# Edits to an antibody Fv against a dihydroorotate dehydrogenase B domain

The target was the FAD-binding FR-type domain of the electron transfer subunit of dihydroorotate dehydrogenase B (NAD(+)) from Shouchella clausii.

Target sequence: KKQGRLTIVKQTEVARDSYELVLEGELVKHMSQPGQFLHVRVDESEDLLLRRPISIANIDPEKEQVTMIYRAGGAGTKRLAAQRVGTEVDVLGPLGQGFPL

Starting heavy (HC) and light (LC) chains, each numbered sequentially: VH: DVQLQESGPSLVKPSQTLSLTCSVTGDSITNYRSSWIRKFPGNRLEYMGYVNAAGVTYYNPSLKSRISITRDTSKNQYYLDLNSVTTEDTATYYCANKNLAYWGQGTLVTVSA VL: DIVLTQSPATLSVTPGNSVSLSCRASQSVEKYLHWYQQKSHESPRLLIKFANELESGIPSRFSGSGSGTDFTLSINSVETEDFGMYFCQQRESRLRTFGGGTKLEIK

Here is the predicted structure of the unmutated complex.
Amino acid sequence: KKQGRLTIVKQTEVARDSYELVLEGELVKHMSQPGQFLHVRVDESEDLLLRRPISIANIDPEKEQVTMIYRAGGAGTKRLAAQRVGTEVDVLGPLGQGFPL
Amino acid sequence: DVQLQESGPSLVKPSQTLSLTCSVTGDSITNYRSSWIRKFPGNRLEYMGYVNAAGVTYYNPSLKSRISITRDTSKNQYYLDLNSVTTEDTATYYCANKNLAYWGQGTLVTVSA
Amino acid sequence: DIVLTQSPATLSVTPGNSVSLSCRASQSVEKYLHWYQQKSHESPRLLIKFANELESGIPSRFSGSGSGTDFTLSINSVETEDFGMYFCQQRESRLRTFGGGTKLEIK
């Protein structure tokens, strides 16, 4: 639906190759349900870009923060997992309807 | 519960730097966006800027050349510096977080020769 | 900057009566309009978030409505503790802006 840049405010390996990622920014106010997806891109390189569809695990509209849990199985997600707090990522979303109502 | 408390001088001379501290208890400043707002005589409120959970700042463009917001996560404090003040900077200054859901009690700063 | 215009500037009311306060935005802020109360010598208190969501701990006599550019704060059966200033605030943009306020005073 929308595109914008969000800031990584937390990224923690919570299990082998699985990461908890928390993003903050104005785009979060348009997100409404866990299970919707975001396409996330670490940089502008088209050779590596490929925005990855990652599901939303939690939304905190008061903090304007969104939490995502993902596995770093491919090149894009491994690059995402290597990013430090304070890095901005390019985000397209939210997409999808979320978990079945 | 989160509590915020402003501290600093109540009187600042023109051309000096106004420096304030916000002390936060009840939660870490690394979890929220931390803001400064001021209220002028006559009840006009102005959003001054923030430092977010990752330490990245945003400033009101009208203040951008004069404002600095910093923090010390080990003390759970964040700070306002406003340079080159004039009498027009006389206001009650508030710190606030969680998208302005929680506010400190405010501190009046008077800029006068 | 998104300008918020509140009206009236002052509203005199007898306790027990109901009132409505207006906030109009210079451009659409969708639902990202919030209402605050500020009594003398106190800090602002969040009443209504996202145009119509009552903040926890706020009495149900307060309600909000509107979207886009026109918003209303309603107080049903005003109590003596409700007198003070009321501000609207938008966060559709990164630069948050506030209305000029409505003073609610005893008639």

All structures and binding effects described here were computed, and none was measured.

## LC E53Q and LC R94K

As far as binding the target went, LC E53Q with LC R94K was predicted to be beneficial. LC position 53, in CDR-L2, had no stable target contact in either form, and in CDR-L3 lysine lay against target E26 as arginine had. Elsewhere, HC N99 gained a hydrogen bond to target E64, and LC F50 settled against target P61. Neither edit could be credited alone. The variant replaced the starting design as the template, the best design so far and the basis for further edits.

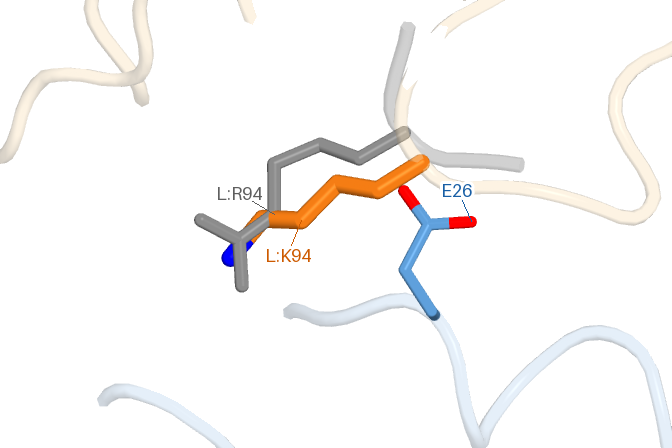
LC R94K beside target E26, with the old side chain in gray, the new one in orange and the target in blue. Here and below, any dashes link polar atoms that lie close in one sampled model; the description keeps to bonds found in a majority of the models.

## HC A54G

Judged against the template, the HC A54G variant's predicted hold on the target was far firmer. The CDR-H2 alanine had rested on target V9, whereas glycine only grazed target T7, I8, V9, V85 and G86. Nearby, HC N52 gained packing and a hydrogen bond with target T7, and LC K49 added packing against target E62. Removing the methyl group may have let the loop sit closer or bend more favorably. The edit was carried forward.

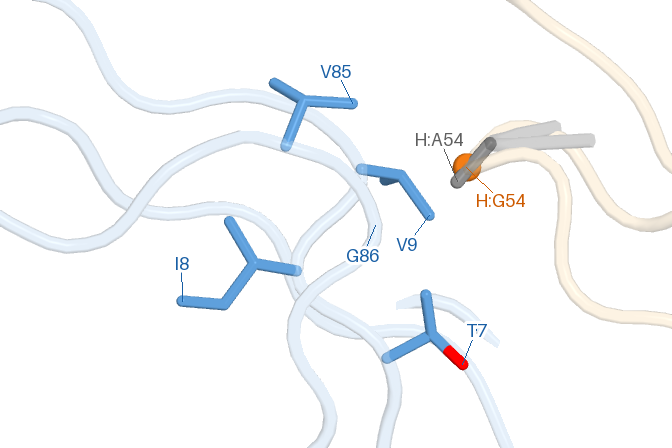
HC A54G with target T7, I8, V9, V85 and G86.

## HC A53G

After HC A53G, the binder was predicted to hold the target far more loosely than the template did. This CDR-H2 alanine had leaned on target V9 and made a backbone hydrogen bond to target E24. Glycine kept only faint contact with those residues and target V85, and a new hydrogen bond from HC N52 to target E24 did not compensate. Unlike its neighbor's, this methyl group appeared to help seat the loop. HC A53 was retained.

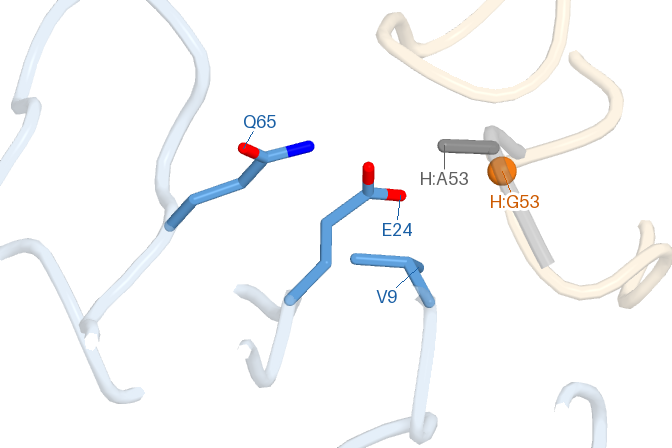
HC A53G with target V9, E24 and Q65.

## HC Y32L

With HC Y32L in CDR-H1, binding was expected to increase relative to the template. Tyrosine and leucine both lay against target K63, so the contacts did not explain the gain, although they showed that this packing needed no aromatic ring. The variant became the template.

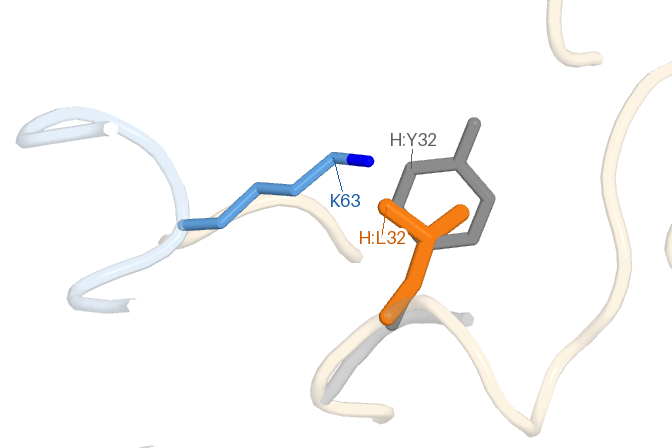
HC Y32L beside target K63.

## HC R33H

For the HC R33H variant, the computed affinity declined sharply. The CDR-H1 arginine had rested against target E24 and formed salt bridges with target E24 and E64. With histidine, the binder could not be placed reliably on the target. Histidine is shorter and mostly uncharged at neutral pH, so it probably could not bridge these carboxylates. The template was kept.

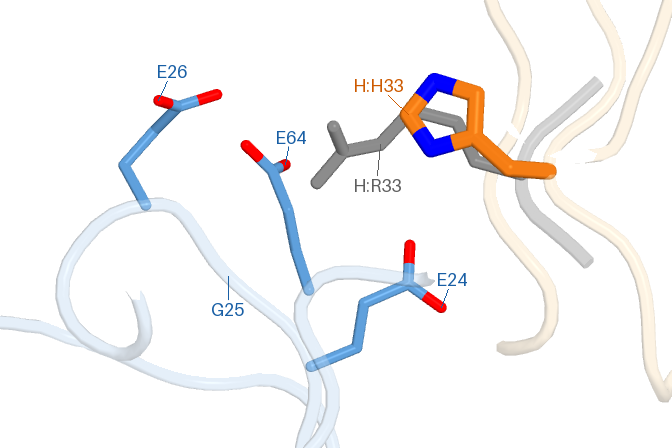
HC R33H with target E24, G25, E26 and E64.

## HC N31R, HC G54T and LC K94R

With HC N31R, HC G54T and LC K94R, the design was predicted to rank far below the template as a binder. In the template, HC N31 made a backbone hydrogen bond to target Q65, HC G54 skimmed the surface around target V9, and LC K94 touched target E26. The variant's binding mode was too uncertain to interpret. Threonine was a plausible cause, since even alanine had fared worse than glycine there, but it was not tested alone. None of the edits was kept.

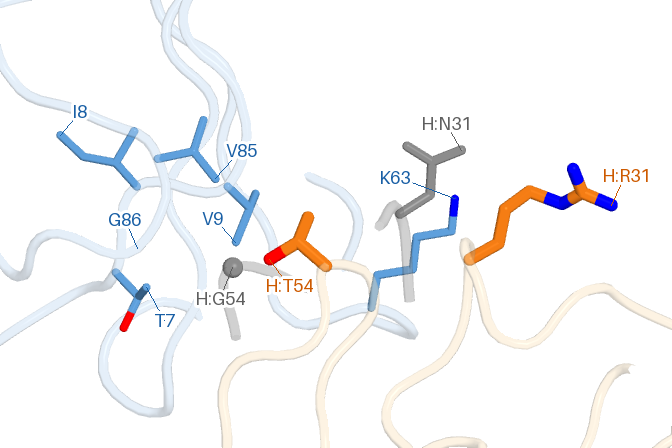
HC G54T and HC N31R with target T7, I8, V9, K63, V85 and G86.

## HC N99S

For binding the target, HC N99S was modelled as detrimental. In the template, this CDR-H3 asparagine only brushed target E62 and E64. Serine sat against target E62 and hydrogen-bonded to its backbone. These seemingly better contacts did not account for the loss, and asparagine stayed.

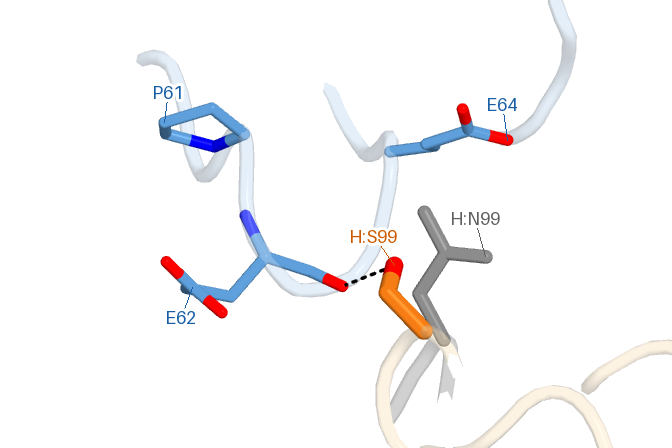
HC N99S with target P61, E62 and E64.

## HC L32W, HC V56T and LC K94N

Compared with the template, the variant carrying HC L32W, HC V56T and LC K94N had a looser predicted hold. Tryptophan reached target E62 as well as K63. Threonine, in CDR-H2, added a hydrogen bond to target T7 but gave up valine's contact with target E88. Asparagine stayed against target E26 and added a backbone hydrogen bond to it.

Elsewhere, HC N31 lost its bond to target Q65 and HC N52 its packing against target T7, although a close approach of like charges between LC E55 and target E62 also disappeared. The losses may have outweighed the gains, with no single edit identifiable as the cause. The template was unchanged.

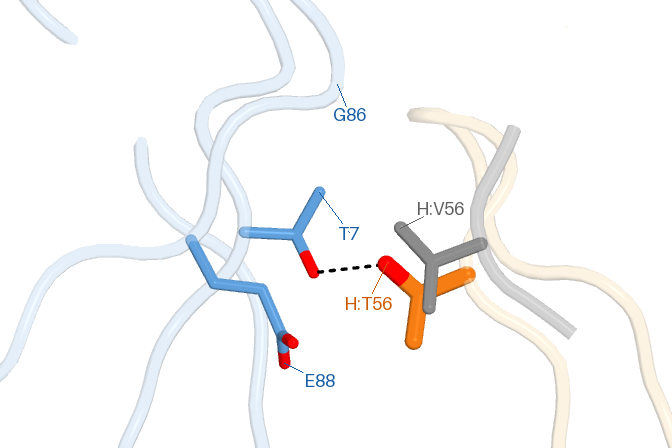
HC V56T with target T7, G86 and E88.

## HC R33I and HC N99G

After HC R33I and HC N99G, the modelled binder held on far more loosely than the template, and no dependable complex emerged. Isoleucine could not replace the arginine's salt bridges to target E24 and E64, and glycine removed a side chain that had lain near target E62 and E64. The lost charge was the likelier cause, given HC R33H, though a more flexible CDR-H3 may have contributed. Both edits were dropped.

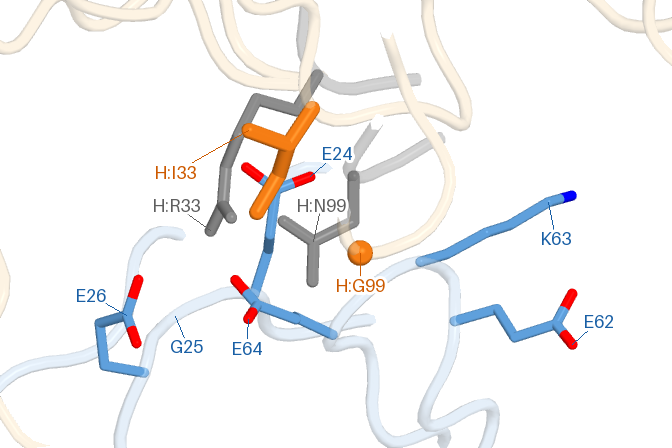
HC R33I and HC N99G with target E24, G25, E26, E62, K63 and E64.

## HC L32A

With HC L32A, binding was expected to stay level with the template. Alanine still touched target K63, as leucine had. Since leucine had also outperformed tyrosine, this CDR-H1 position seemed to gain nothing from bulk. Leucine remained in the template.

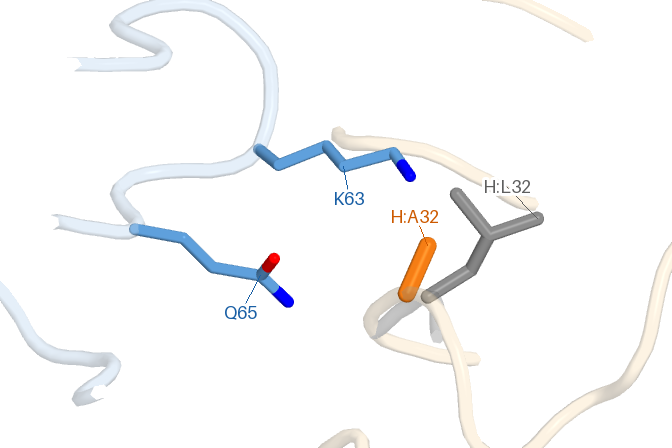
HC L32A with target K63 and Q65.

## LC F50V

For the LC F50V variant, the predicted affinity held steady. The CDR-L2 phenylalanine had covered target P61, whereas valine made no lasting contact, and LC K49 lost its packing against target E62. In exchange, HC D27 gained a salt bridge with target K63, and HC N99 gained hydrogen bonds to the backbone of target P61 and E62. These changes may have cancelled out. The edit was not adopted.

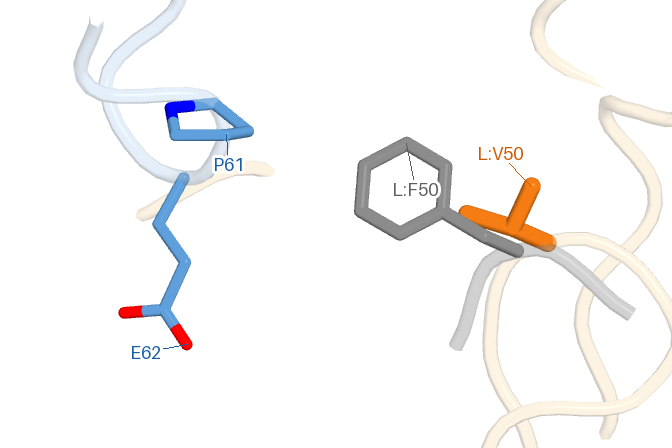
LC F50V with target P61 and E62.

## HC V56Y, HC N99W and LC K49L

With HC V56Y, HC N99W and LC K49L, the design was expected to rank far below the template as a binder, and its position on the target was unresolved. HC V56 had contacted target T7 and E88, HC N99 had lightly touched target E62 and E64, and the framework residue LC K49 had formed a salt bridge with target E62. Crowding by the large rings or loss of the positive charge could each have been responsible. The template stood.

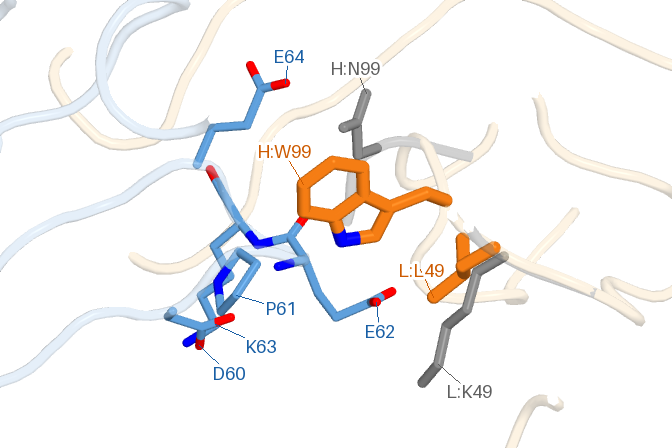
HC N99W and LC K49L, with the variant laid onto the template's pose, beside target D60, P61, E62, K63 and E64.

## LC Y32F, LC F50W and LC R91G

In terms of target binding, the combination of LC Y32F, LC F50W and LC R91G was computed to be beneficial. In CDR-L1, phenylalanine gave up tyrosine's hydrogen bond to the backbone of target K29 but lay against both target K29 and H30. In CDR-L2, tryptophan extended the contact with target P61 to E62. In CDR-L3, glycine preserved the backbone hydrogen bond to target K29. HC D27 also gained a salt bridge with target K63, while LC K49 lost its packing against target E62.

Broader aromatic contact and less positive charge near target K29 were both plausible benefits, but their shares could not be separated. All three edits entered the template.

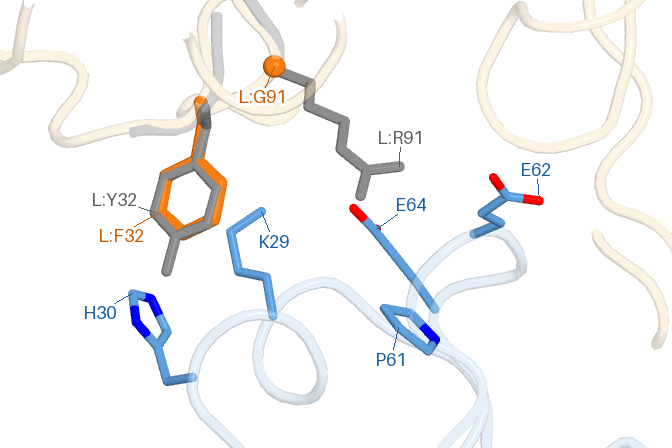
LC R91G and LC Y32F with target K29, H30, P61, E62 and E64.

## HC A53V and HC G54S

Set against the template, the variant with HC A53V and HC G54S had a far looser computed hold. Valine touched target E24 but lacked alanine's backbone hydrogen bond to it and its contact with target V9. Serine only grazed target T7 and V9, and both HC N52 and HC V56 lost their contacts with target T7. The added bulk probably displaced CDR-H2 from this strand. Neither edit was retained.

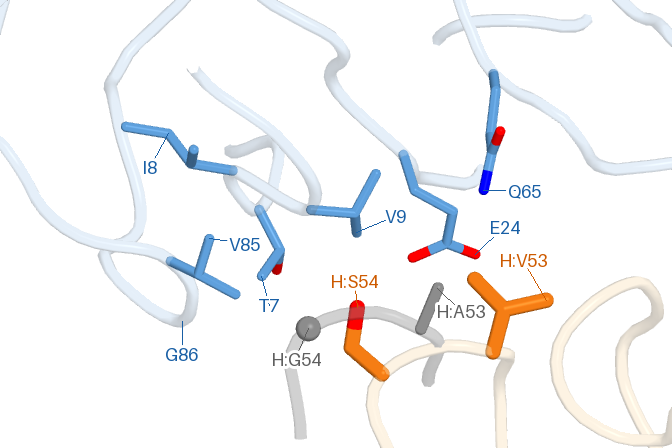
HC A53V and HC G54S with target T7, I8, V9, E24, Q65, V85 and G86.

## HC N31G

After HC N31G, the binder was predicted to hold on about as tightly as the template. The hydrogen bond from this CDR-H1 position to target Q65 used the backbone and survived removal of the side chain, which may explain the tolerance. Target E62 lost its salt bridge with HC K98 and its contact with LC W50, at no evident net cost. The template kept asparagine.

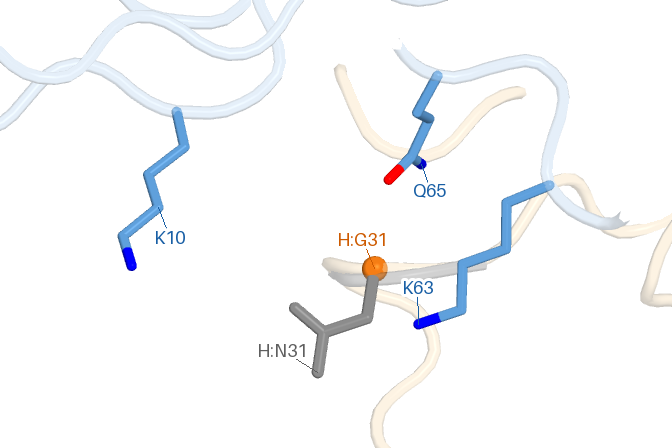
HC N31G with target K10, K63 and Q65.

## LC F32N

Once LC F32N was introduced, binding was expected to decrease greatly relative to the template. The CDR-L1 ring had lain across the target's helical residues K29 and H30, whereas asparagine scarcely reached K29. LC W50 shifted from target P61 and E62 to K29, and HC V56 came away from target T7. A new salt bridge from LC E30 to target K2 and a backbone hydrogen bond from HC N99 to target E62 did not make up the loss. The ring seemed to help position the wider interface, and it stayed in the template.

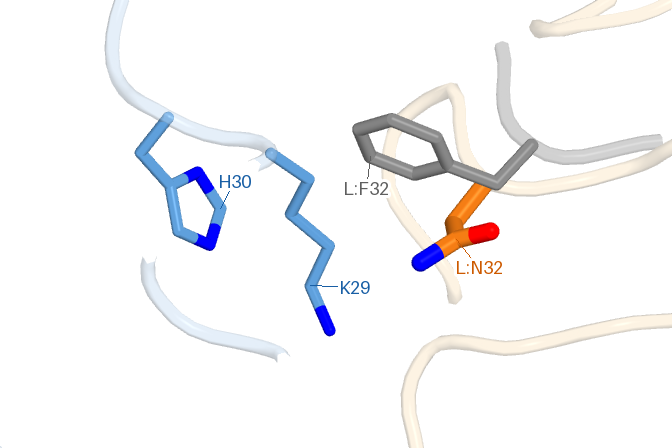
LC F32N with target K29 and H30.

## HC R33K, HC G54N and HC K98Y

For the variant with HC R33K, HC G54N and HC K98Y, the modelled affinity fell steeply, and no trustworthy binding geometry was found. Lysine kept the charge that had paired with target E24 and E64 but lacked arginine's reach and broad guanidinium group. Asparagine added bulk where glycine had skimmed target V9, and tyrosine removed the CDR-H3 charge that had paired with target E62. Any of these could have contributed, so lysine's own effect remained unknown. The edits were discarded.

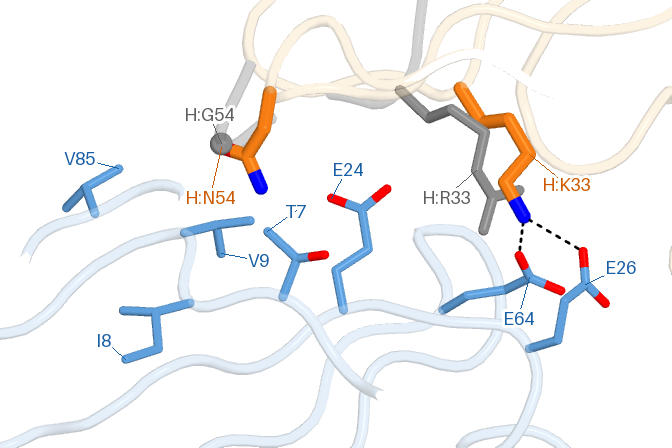
HC R33K and HC G54N with target T7, I8, V9, E24, E26, E64 and V85.

## LC K94R

With LC K94R, the design was predicted to rank alongside the template as a binder. Both long, basic side chains rested against target E26 and appeared interchangeable at this CDR-L3 position. This suggested that the earlier results involving this swap owed more to the accompanying edits, although the backgrounds differed. Lysine was kept.

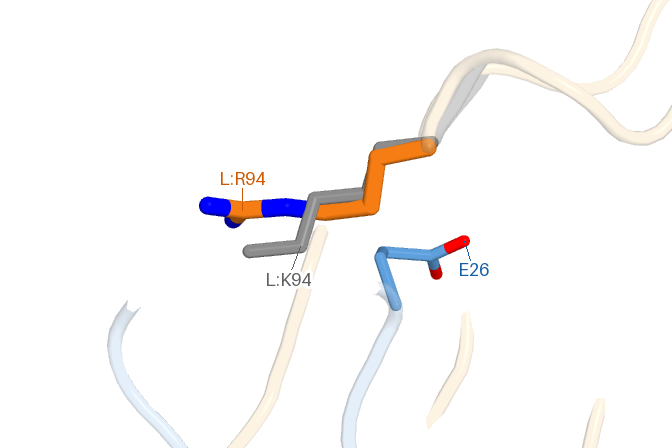
LC K94R beside target E26.

## The final design

The best design overall was the template established by LC Y32F, LC F50W and LC R91G, which also carried LC E53Q, LC R94K, HC A54G and HC Y32L. It was predicted to bind far better than the starting design, with a confidently modelled interface.

Final sequence: VH: DVQLQESGPSLVKPSQTLSLTCSVTGDSITNLRSSWIRKFPGNRLEYMGYVNAGGVTYYNPSLKSRISITRDTSKNQYYLDLNSVTTEDTATYYCANKNLAYWGQGTLVTVSA VL: DIVLTQSPATLSVTPGNSVSLSCRASQSVEKFLHWYQQKSHESPRLLIKWANQLESGIPSRFSGSGSGTDFTLSINSVETEDFGMYFCQQGESKLRTFGGGTKLEIK

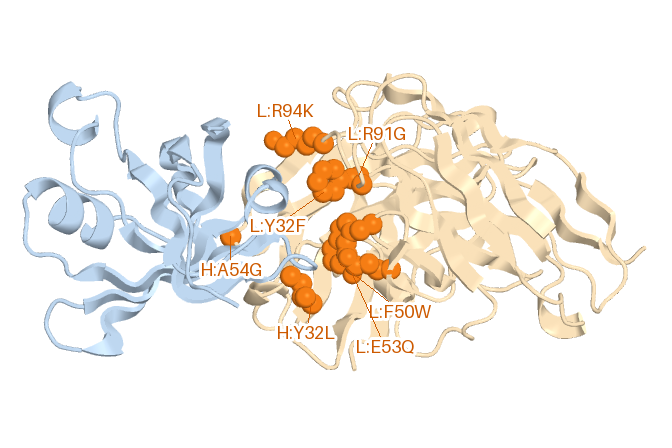
The whole final complex, with the target in pale blue, the binder in pale orange and the side chains that differ from the start as orange spheres.

## What this target wants from a binder

The predictions favored positive charge facing the target's glutamates. HC R33 bridged target E24 and E64, and every variant that replaced it fared far worse. LC R96 paired with target E26 and E64, and HC K98 and LC K49 with target E62, although none of these was edited alone.

Against the target strand from T7 to V9, they favored a close-fitting CDR-H2, with alanine at HC 53 and glycine at HC 54, flanked by HC N52 and HC V56. They also favored an aromatic ring at LC 32 over target K29 and H30. Tryptophan at LC 50 and glycine at LC 91 were supported only as part of a combination. There was more latitude elsewhere: leucine or alanine at HC 32, asparagine or glycine at HC 31, and lysine or arginine at LC 94.

The predictions argued against replacing HC R33, adding a side chain at HC 54, resizing HC A53, placing a large aromatic at HC 32, or putting a small polar residue at LC 32. HC N99 was also best left alone, since serine there lowered predicted binding despite adding a hydrogen bond.